User: The target is an amino acid racemase from Eubacteriales, possibly just one domain of it. The site is a patch of helix, strand and loop residues, and the binder is a 79-residue minibinder.

Target sequence: MNNQNSHISIGILAGMGPRSTTPFLELVLDQCQIQYGAKDDIDYPHMVVYALPTPYYVDRVNDDRALGQSIIEGTKRLASFGVDYIAIPCNTAHKYYNDIQKNVHTKVLNIIDVTLKNIPKHGKVTVLATETTMETYLYQKGILENGGQYKFVHSWQKQVNAIIAMCKDAEDKNKRLQCWQQLMKDIQEEGVRHVVVACTDLTMLIEENSTLNYIDSSMALAEAVVQEYVKRKKIKQK

Starting binder: MSGYYKRKGDDVLFYVEEIDEEGKLYSGVLFYEGLFYKATFLKEEFEENFEKVDKEVFKEYGVEPFFEVLEEVYEKLRR

Co-folded model of the target and the binder:
Amino acid sequence: MNNQNSHISIGILAGMGPRSTTPFLELVLDQCQIQYGAKDDIDYPHMVVYALPTPYYVDRVNDDRALGQSIIEGTKRLASFGVDYIAIPCNTAHKYYNDIQKNVHTKVLNIIDVTLKNIPKHGKVTVLATETTMETYLYQKGILENGGQYKFVHSWQKQVNAIIAMCKDAEDKNKRLQCWQQLMKDIQEEGVRHVVVACTDLTMLIEENSTLNYIDSSMALAEAVVQEYVKRKKIKQK
Amino acid sequence: MSGYYKRKGDDVLFYVEEIDEEGKLYSGVLFYEGLFYKATFLKEEFEENFEKVDKEVFKEYGVEPFFEVLEEVYEKLRR
């Protein structure tokens, strides 16, 4: 096999949360169809999916060092398969992005950076994320730098935390949807039209016919994963 | 000149990040009723309407952690 026929392979560090893995993979496959017309099985990319269990907890103080080290070690293990680039579909994990990228030669896509590109200028925007993600202030700063207005009501974080916890328990699906719908109503009542969904566990709650404009970080990352794939295929096909 | 300010007569909070080279424009991040956005004021307008406050005032509005991140970035840029 010559070097011109070598495969482009995608590393996906998944499992954060576990239930967000399958929805994210579906988004990547959809983007293959959308961006370059993937049809037959052979048209889809080589992928290595490493589902990493991590010591992250929604309802308690997390051990920051243990969490960061687990994600760094998981990224290094994924990189050892020889993947050409890595995506990490977890906003919370990007608290450690700089440390992760320092520890691997493999390019790691940044979910926050790709999501920020889709945030509208001059709009009233809120962000739904874990407290760990919110406490980085990276989305809030990016919204302001784009000329947008960031809106957040303190009680919304407790609602988000509860919804994320329910995503980890399949038996609470109806209650989870009701809590989500109430939160969307509260957001609309504050005049917010743009909602950044910055938690991969929340993607499956986004309703197609909402009056809110969702900027979903899982979708943004899936789009970027396939954009990078297309870019690299074009380089190799020359 | 950087620092924590509050508008006279209401609950508008403003953190000054930057003053332009001519000293005429005061730019930073404004907070009012749960909403954050960038704002720029002319020096005269700023001095007429805002007063300097201790950052504990921002803590009373529950927003001090966000502005501490902004303050940290500002201090790094000055060095």
């Amino acid at each position: 096999m010559n070097n011109q026929n070598s495969h482009i392979s995608i590393g996906i560090l998944a499992g954060m949360g576990p239930r967000s893995t399958t929805p994210f993979l579906e988004l990547v496959l959809d983007q293959c169809q959308i961006q370059y017309g993937a049809k037959d099985d052979i048209d889809y990319p080589h992928m290595v999916v490493y589902a990493l269990p991590t010591p992250y907890y929604v309802d308690r103080v997390n051990d920051d060092r243990a969490l960061g080290q687990s994600i760094i070690e998981g990224t290094k293990r994924l990189a050892s398969f020889g993947v050409d680039y890595i995506a990490i579909p977890c906003n919370t994990a990007h608290k450690y992005y700089n440390d992760i990228q320092k520890n691997v030669h493999t390019k790691v896509l940044n979910i926050i950076d790709v999501t920020l590109k889709n945030i509208p200028k001059h709009g009233k925007v809120t962000v739904l994320a874990t407290e760990t993600t919110m406490e980085t202030y990276l989305y809030q700063k990016g919204i302001l730098e784009n000329g947008g207005q960031y809106k957040f009501v303190h009680s919304w974080q407790k609602q988000v935390n509860a919804i994320i916890a329910m995503c980890k328990d399949a038996e609470d699906k109806n209650k989870r949807l009701q809590c989500w719908q109430q939160l969307m109503k509260d957001i609309q009542e504050e005049g917010v039209r743009h909602v950044v969904v910055a938690c991969t566990d929340l993607t499956m709650l986004i309703e197609e016919n909402s009056t809110l404009n969702y900027i979903d970080s899982s979708m943004a990352l899936a789009e970027a994963v396939v954009q990078e794939y297309v870019k690299r295929k074009k380089i190799k096909q020359k | 000149m950087s620092g924590y300010y509050k508008r006279k007569g209401d609950d508008v909070l403003f953190y000054v990040e930057e003053i332009d080279e001519e000293g005429k424009l005061y730019s930073g991040v404004l907070f009012y009723e749960g909403l954050f956005y960038k704002a720029t004021f002319l020096k005269e307008e700023f001095e007429e309407n805002f007063e300097k406050v201790d950052k504990e005032v921002f803590k009373e509005y529950g927003v001090e952690p966000f502005f501490e991140v902004l303050e940290e970035v500002y201090e790094k840029l000055r060095r």

How do they meet?

Reply: Every structure and change in binding here is a prediction, not a measurement. The binder's fourth strand and the preceding loop form backbone hydrogen bonds with target Tyr150 and Phe152, while its third helix lies against target Tyr137, Gln140 and Leu144.

User: Do the binder swaps Glu33→Gln and Phe66→Asn improve the fit?

Reply: No, predicted binding worsens sharply. Binder Glu33, in the loop, has a backbone hydrogen bond with target Lys151, and binder Phe66, in the third helix, rests on target Tyr137, Gln140 and Leu144. The mutant cannot be placed reliably. Losing the ring may be responsible, but the swaps are not separated.

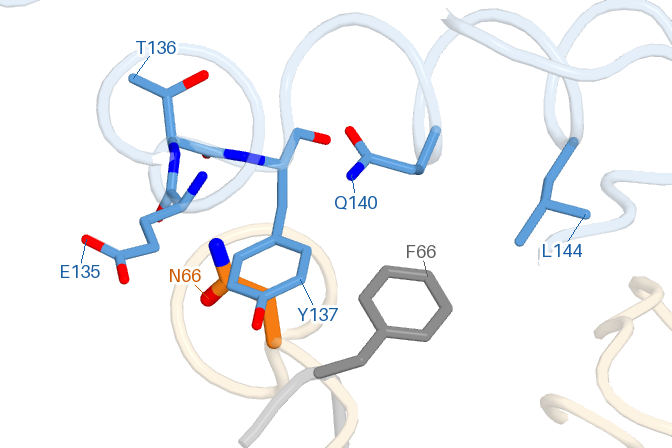
Phe66→Asn overlaid on the earlier pose near target Tyr137, Gln140 and Leu144, with the old side chain gray, the new one orange and target residues blue. In every panel, a dashed line is a polar contact in that particular model; the text counts only contacts that most of the models share.

User: Say we put Lys38→Arg into the binder. Gain, loss or no real change?

Reply: No real change is predicted, so the starting design stays. This fourth-strand lysine leans on target Leu144, while arginine, also long and positive, only grazes target Leu144 and Glu145.

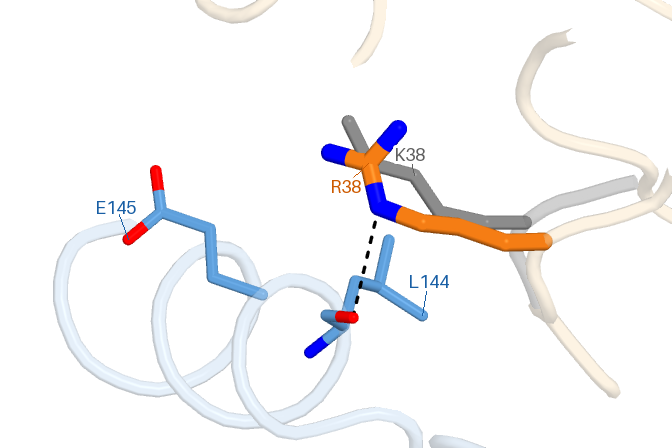
Lys38→Arg beside target Leu144 and Glu145.

User: Does the mutant with Gly34→Ile and Lys38→Gln lose affinity?

Reply: Yes, a large loss is predicted. Binder Gly34, in the loop, pairs its backbone with target Phe152, and binder Lys38 touches target Leu144, but the mutant has no dependable placement. Branched isoleucine might strain the loop, though either swap could contribute.

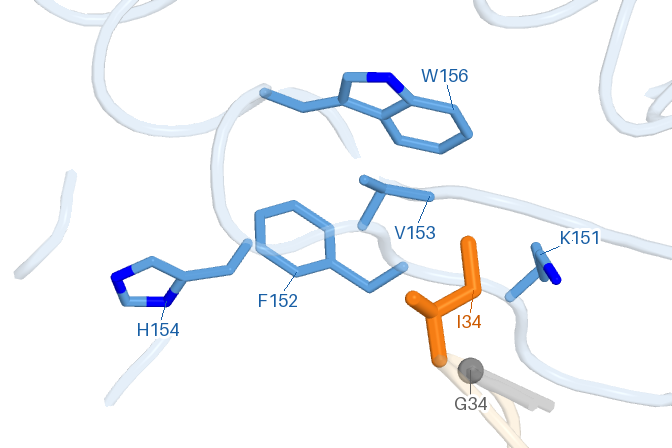
Gly34→Ile overlaid on the earlier pose near target Lys151, Phe152 and Val153.

User: Do Tyr37→Gln and Leu77→Arg reduce affinity?

Reply: No, they raise predicted affinity, and both enter the best design so far. On the binder's fourth strand, Gln37 keeps tyrosine's contact with target Gln149 and adds a hydrogen bond to it. Binder position 77, in the third helix, has no lasting target contact with either side chain. The new bond may help, but neither swap can take sole credit.

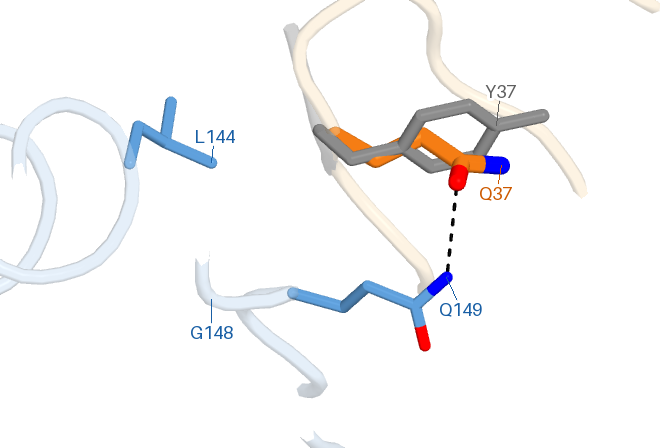
Tyr37→Gln near target Leu144, Gly148 and Gln149.

User: So if I introduce Phe36→Met, does binding go down?

Reply: Yes, it is predicted to drop. Binder Phe36, on the fourth strand, nestles against target Leu144 and Tyr150. Methionine keeps the packing and backbone hydrogen bond with Tyr150 but loses Leu144, suggesting that the broad ring bridges the two better.

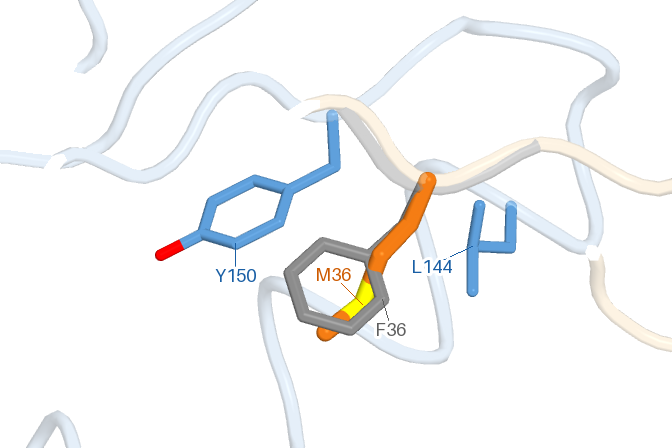
Phe36→Met beside target Leu144 and Tyr150.

User: How does Gly34→Asp change affinity?

Reply: It raises computed affinity and joins the best design so far. Binder Asp34 retains the backbone bond to target Phe152 and adds contact with target Lys151 and Val153. That extra surface probably helps. The negative charge may also suit the lysine, although no salt bridge appears.

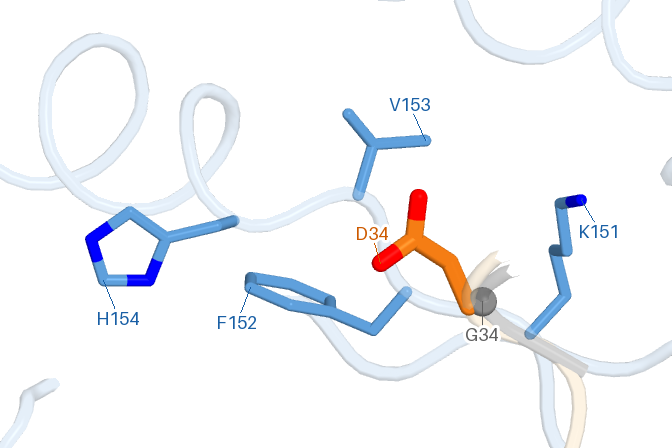
Gly34→Asp near target Lys151, Phe152 and Val153.

User: Do Phe66→Tyr and Val69→Ser improve complementarity?

Reply: No, modelled binding becomes far worse. Binder Phe66 now touches target Tyr137, Gln140, Lys141 and Leu144, and its helix neighbor Val69 also meets that tyrosine. No trustworthy arrangement emerges for the mutant. Both swaps add hydroxyls, which may be unwelcome amid nonpolar packing.

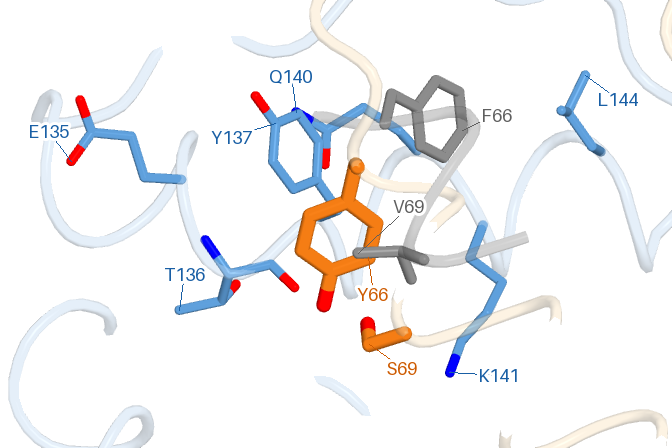
Phe66→Tyr and Val69→Ser overlaid on the earlier pose near target Tyr137, Gln140, Lys141 and Leu144.

User: Suppose we make Phe36→Leu and Phe66→Arg. Gain, loss or neither?

Reply: A large predicted loss. The two binder rings share target Leu144, and without them the binder's position is uncertain. A smaller side chain and a new charge plausibly disrupt this hydrophobic cluster, though their shares are unknown.

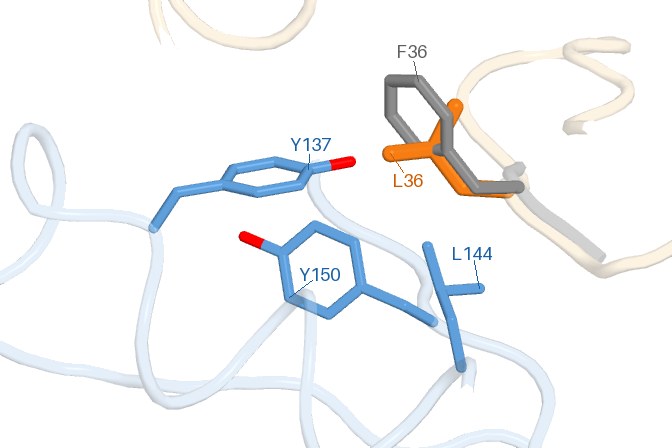
Phe36→Leu near target Tyr137, Leu144 and Tyr150.

User: Does the mutant carrying Glu17→Ser and Lys76→Glu lose affinity?

Reply: No, it gains predicted affinity and becomes the best design so far. Binder positions 17, on the second strand, and 76, on the third helix, make no consistent target contact before or after. Elsewhere, binder Lys38 shifts from target Leu144 to Glu145, and binder Leu70 settles against target Leu144. The effect may be indirect, but the contacts do not reveal how either swap causes it.

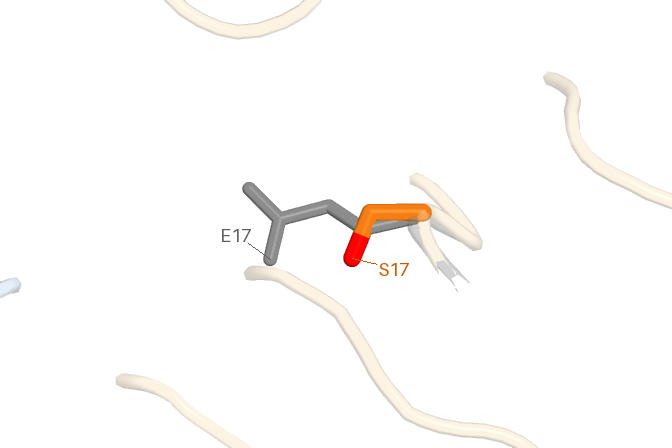
Glu17→Ser, with no target residue near enough to draw.

User: Do Phe36→Met and Phe66→Met reduce affinity?

Reply: Yes, computed affinity falls steeply. Binder Met36 keeps its packing and backbone bond with target Tyr150, while binder Met66 reaches only target Tyr137. Both lose target Leu144, so hydrophobicity without the rings' shape seems insufficient.

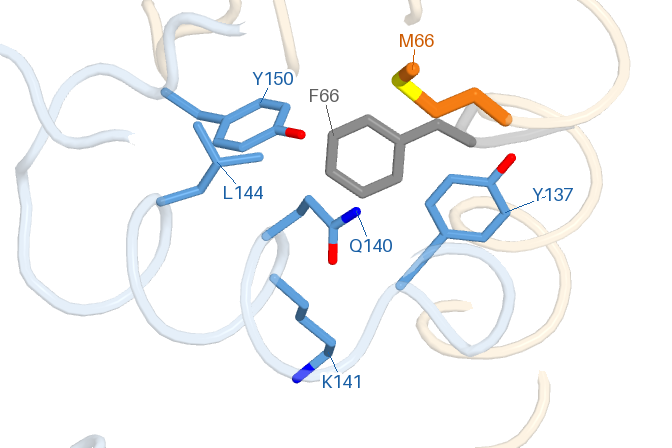
Phe66→Met near target Tyr137, Gln140, Lys141 and Leu144.

User: If I introduce Val12→Ser and Lys38→Arg, does binding go down?

Reply: No, it is expected to hold steady, and neither swap is kept. Binder loop position 12 has no stable target contact either way. Binder Arg38 gives up lysine's salt bridge with target Glu145 for contact with target Leu144, possibly an even trade.

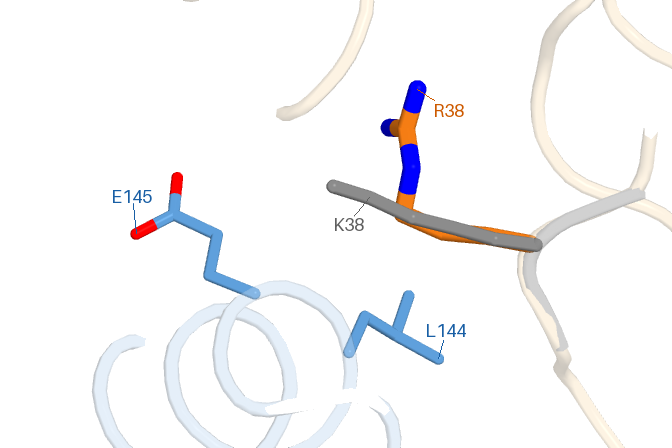
Lys38→Arg near target Leu144 and Glu145.

User: How does Val12→Ser alone change affinity?

Reply: It probably leaves it unchanged, going by the prediction, and is not adopted. Neither valine nor serine in this binder loop steadily engages the target.

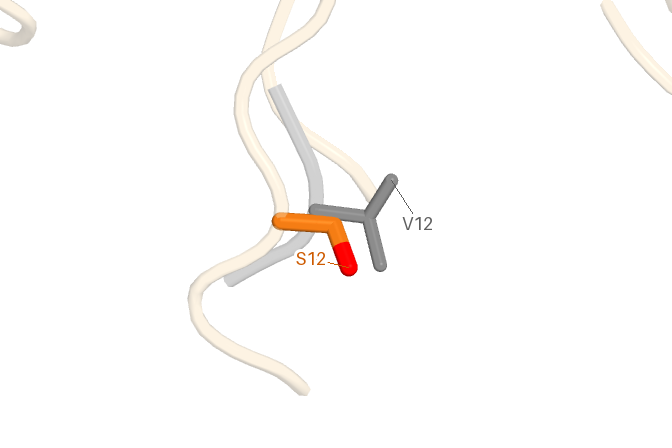
Val12→Ser, with no target residue within drawing range.

User: Do Lys38→Arg and Leu42→Lys improve the fit?

Reply: No, predicted binding is about the same, so the best design so far stands. Binder Arg38 again exchanges target Glu145 for Leu144. Binder position 42, further along the fourth strand, forms no persistent target contact as leucine or lysine.

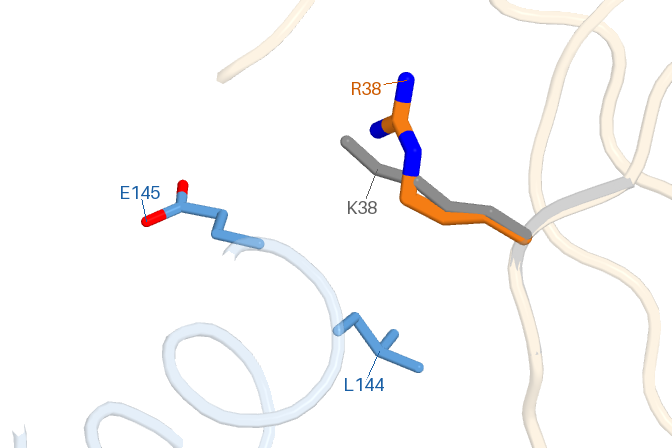
Lys38→Arg alongside target Leu144 and Glu145.

User: Say we engineer in Phe66→Thr. Gain, loss or no real change?

Reply: A large loss is computed. Binder Thr66 touches and hydrogen bonds to target Tyr137 but loses target Gln140, Lys141 and Leu144. Binder Pro65 also leaves that tyrosine, and binder Lys38 slips from target Glu145 to Leu144. The new bond apparently cannot replace the ring's coverage.

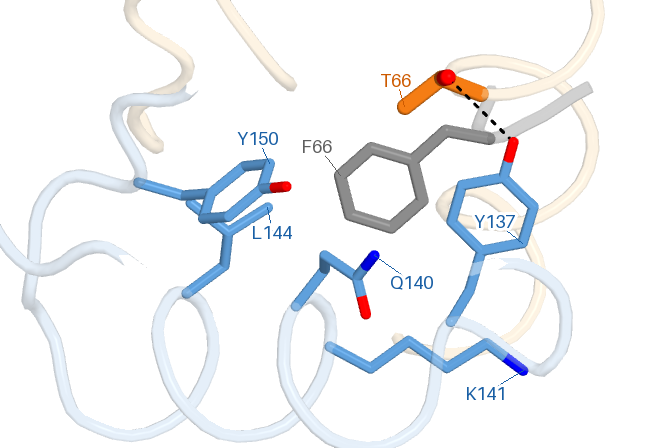
Phe66→Thr near target Tyr137, Gln140, Lys141 and Leu144.

User: Does the Gln37→Leu mutant lose affinity?

Reply: No, predicted affinity is preserved, though with no gain glutamine stays. Binder Leu37 still lies against target Gln149 without the hydrogen bond. That bond therefore looks dispensable here, which cautions against crediting it for the earlier gain.

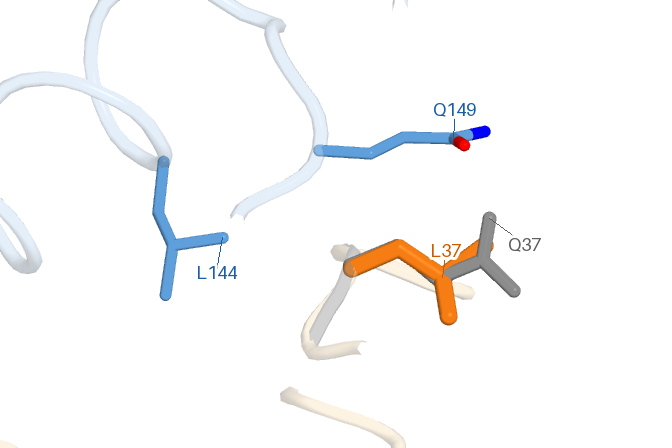
Gln37→Leu beside target Leu144 and Gln149.

User: Does Phe66→Tyr alone reduce affinity?

Reply: Yes, it greatly reduces modelled affinity. Binder Tyr66 keeps only target Tyr137, losing Gln140, Lys141 and Leu144, and binder Leu70 also parts from that leucine. The sole addition is a hydroxyl, so the site may lack room or a polar partner for it.

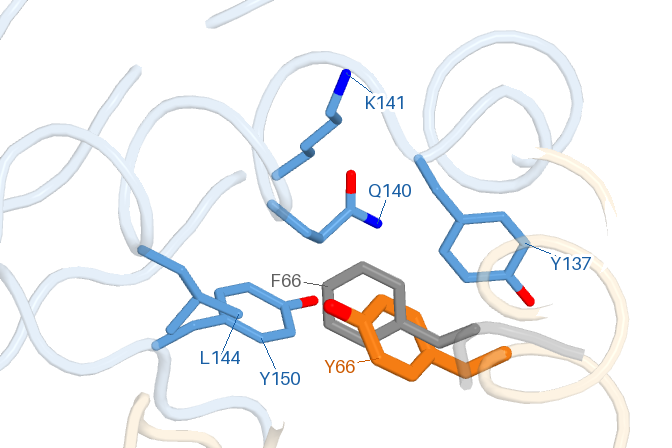
Phe66→Tyr near target Tyr137, Gln140, Lys141 and Leu144.

User: Which design comes out best overall?

Reply: The one carrying Glu17→Ser, Gly34→Asp, Tyr37→Gln, Lys76→Glu and Leu77→Arg. It is predicted to bind far better than the start, with a confidently modelled interface.

Final binder: MSGYYKRKGDDVLFYVSEIDEEGKLYSGVLFYEDLFQKATFLKEEFEENFEKVDKEVFKEYGVEPFFEVLEEVYEERRR

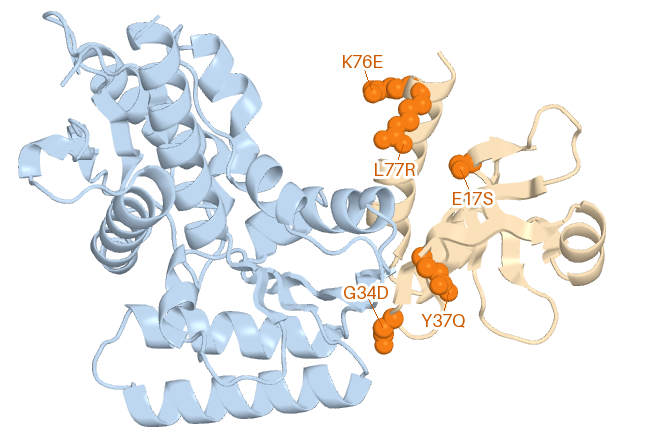
The whole final complex, with the target pale blue, the binder pale orange and side chains that differ from the start as orange spheres.

User: What does this target want from a binder?

Reply: The predictions favor phenylalanine at binder positions 36 and 66, the first bridging target Leu144 and Tyr150, the second spanning target Tyr137, Gln140, Lys141 and Leu144. Nonpolar binder residues Val29, Pro65, Val69, Leu70 and Val73 extend this packing.

They also favor backbone pairing with target Tyr150 and Phe152, with aspartate preferred over glycine at binder position 34. Binder position 37 accepts glutamine or leucine, and 38 lysine or arginine. In the final model, target Glu145 forms salt bridges with binder Lys38 and Arg77 and a hydrogen bond with binder Tyr74, though none is shown to be essential.

Above all, the predictions argue against replacing the two rings. Methionine falls short at binder position 36, and every mutant that alters Phe66 fares far worse, even with a side chain as similar as tyrosine.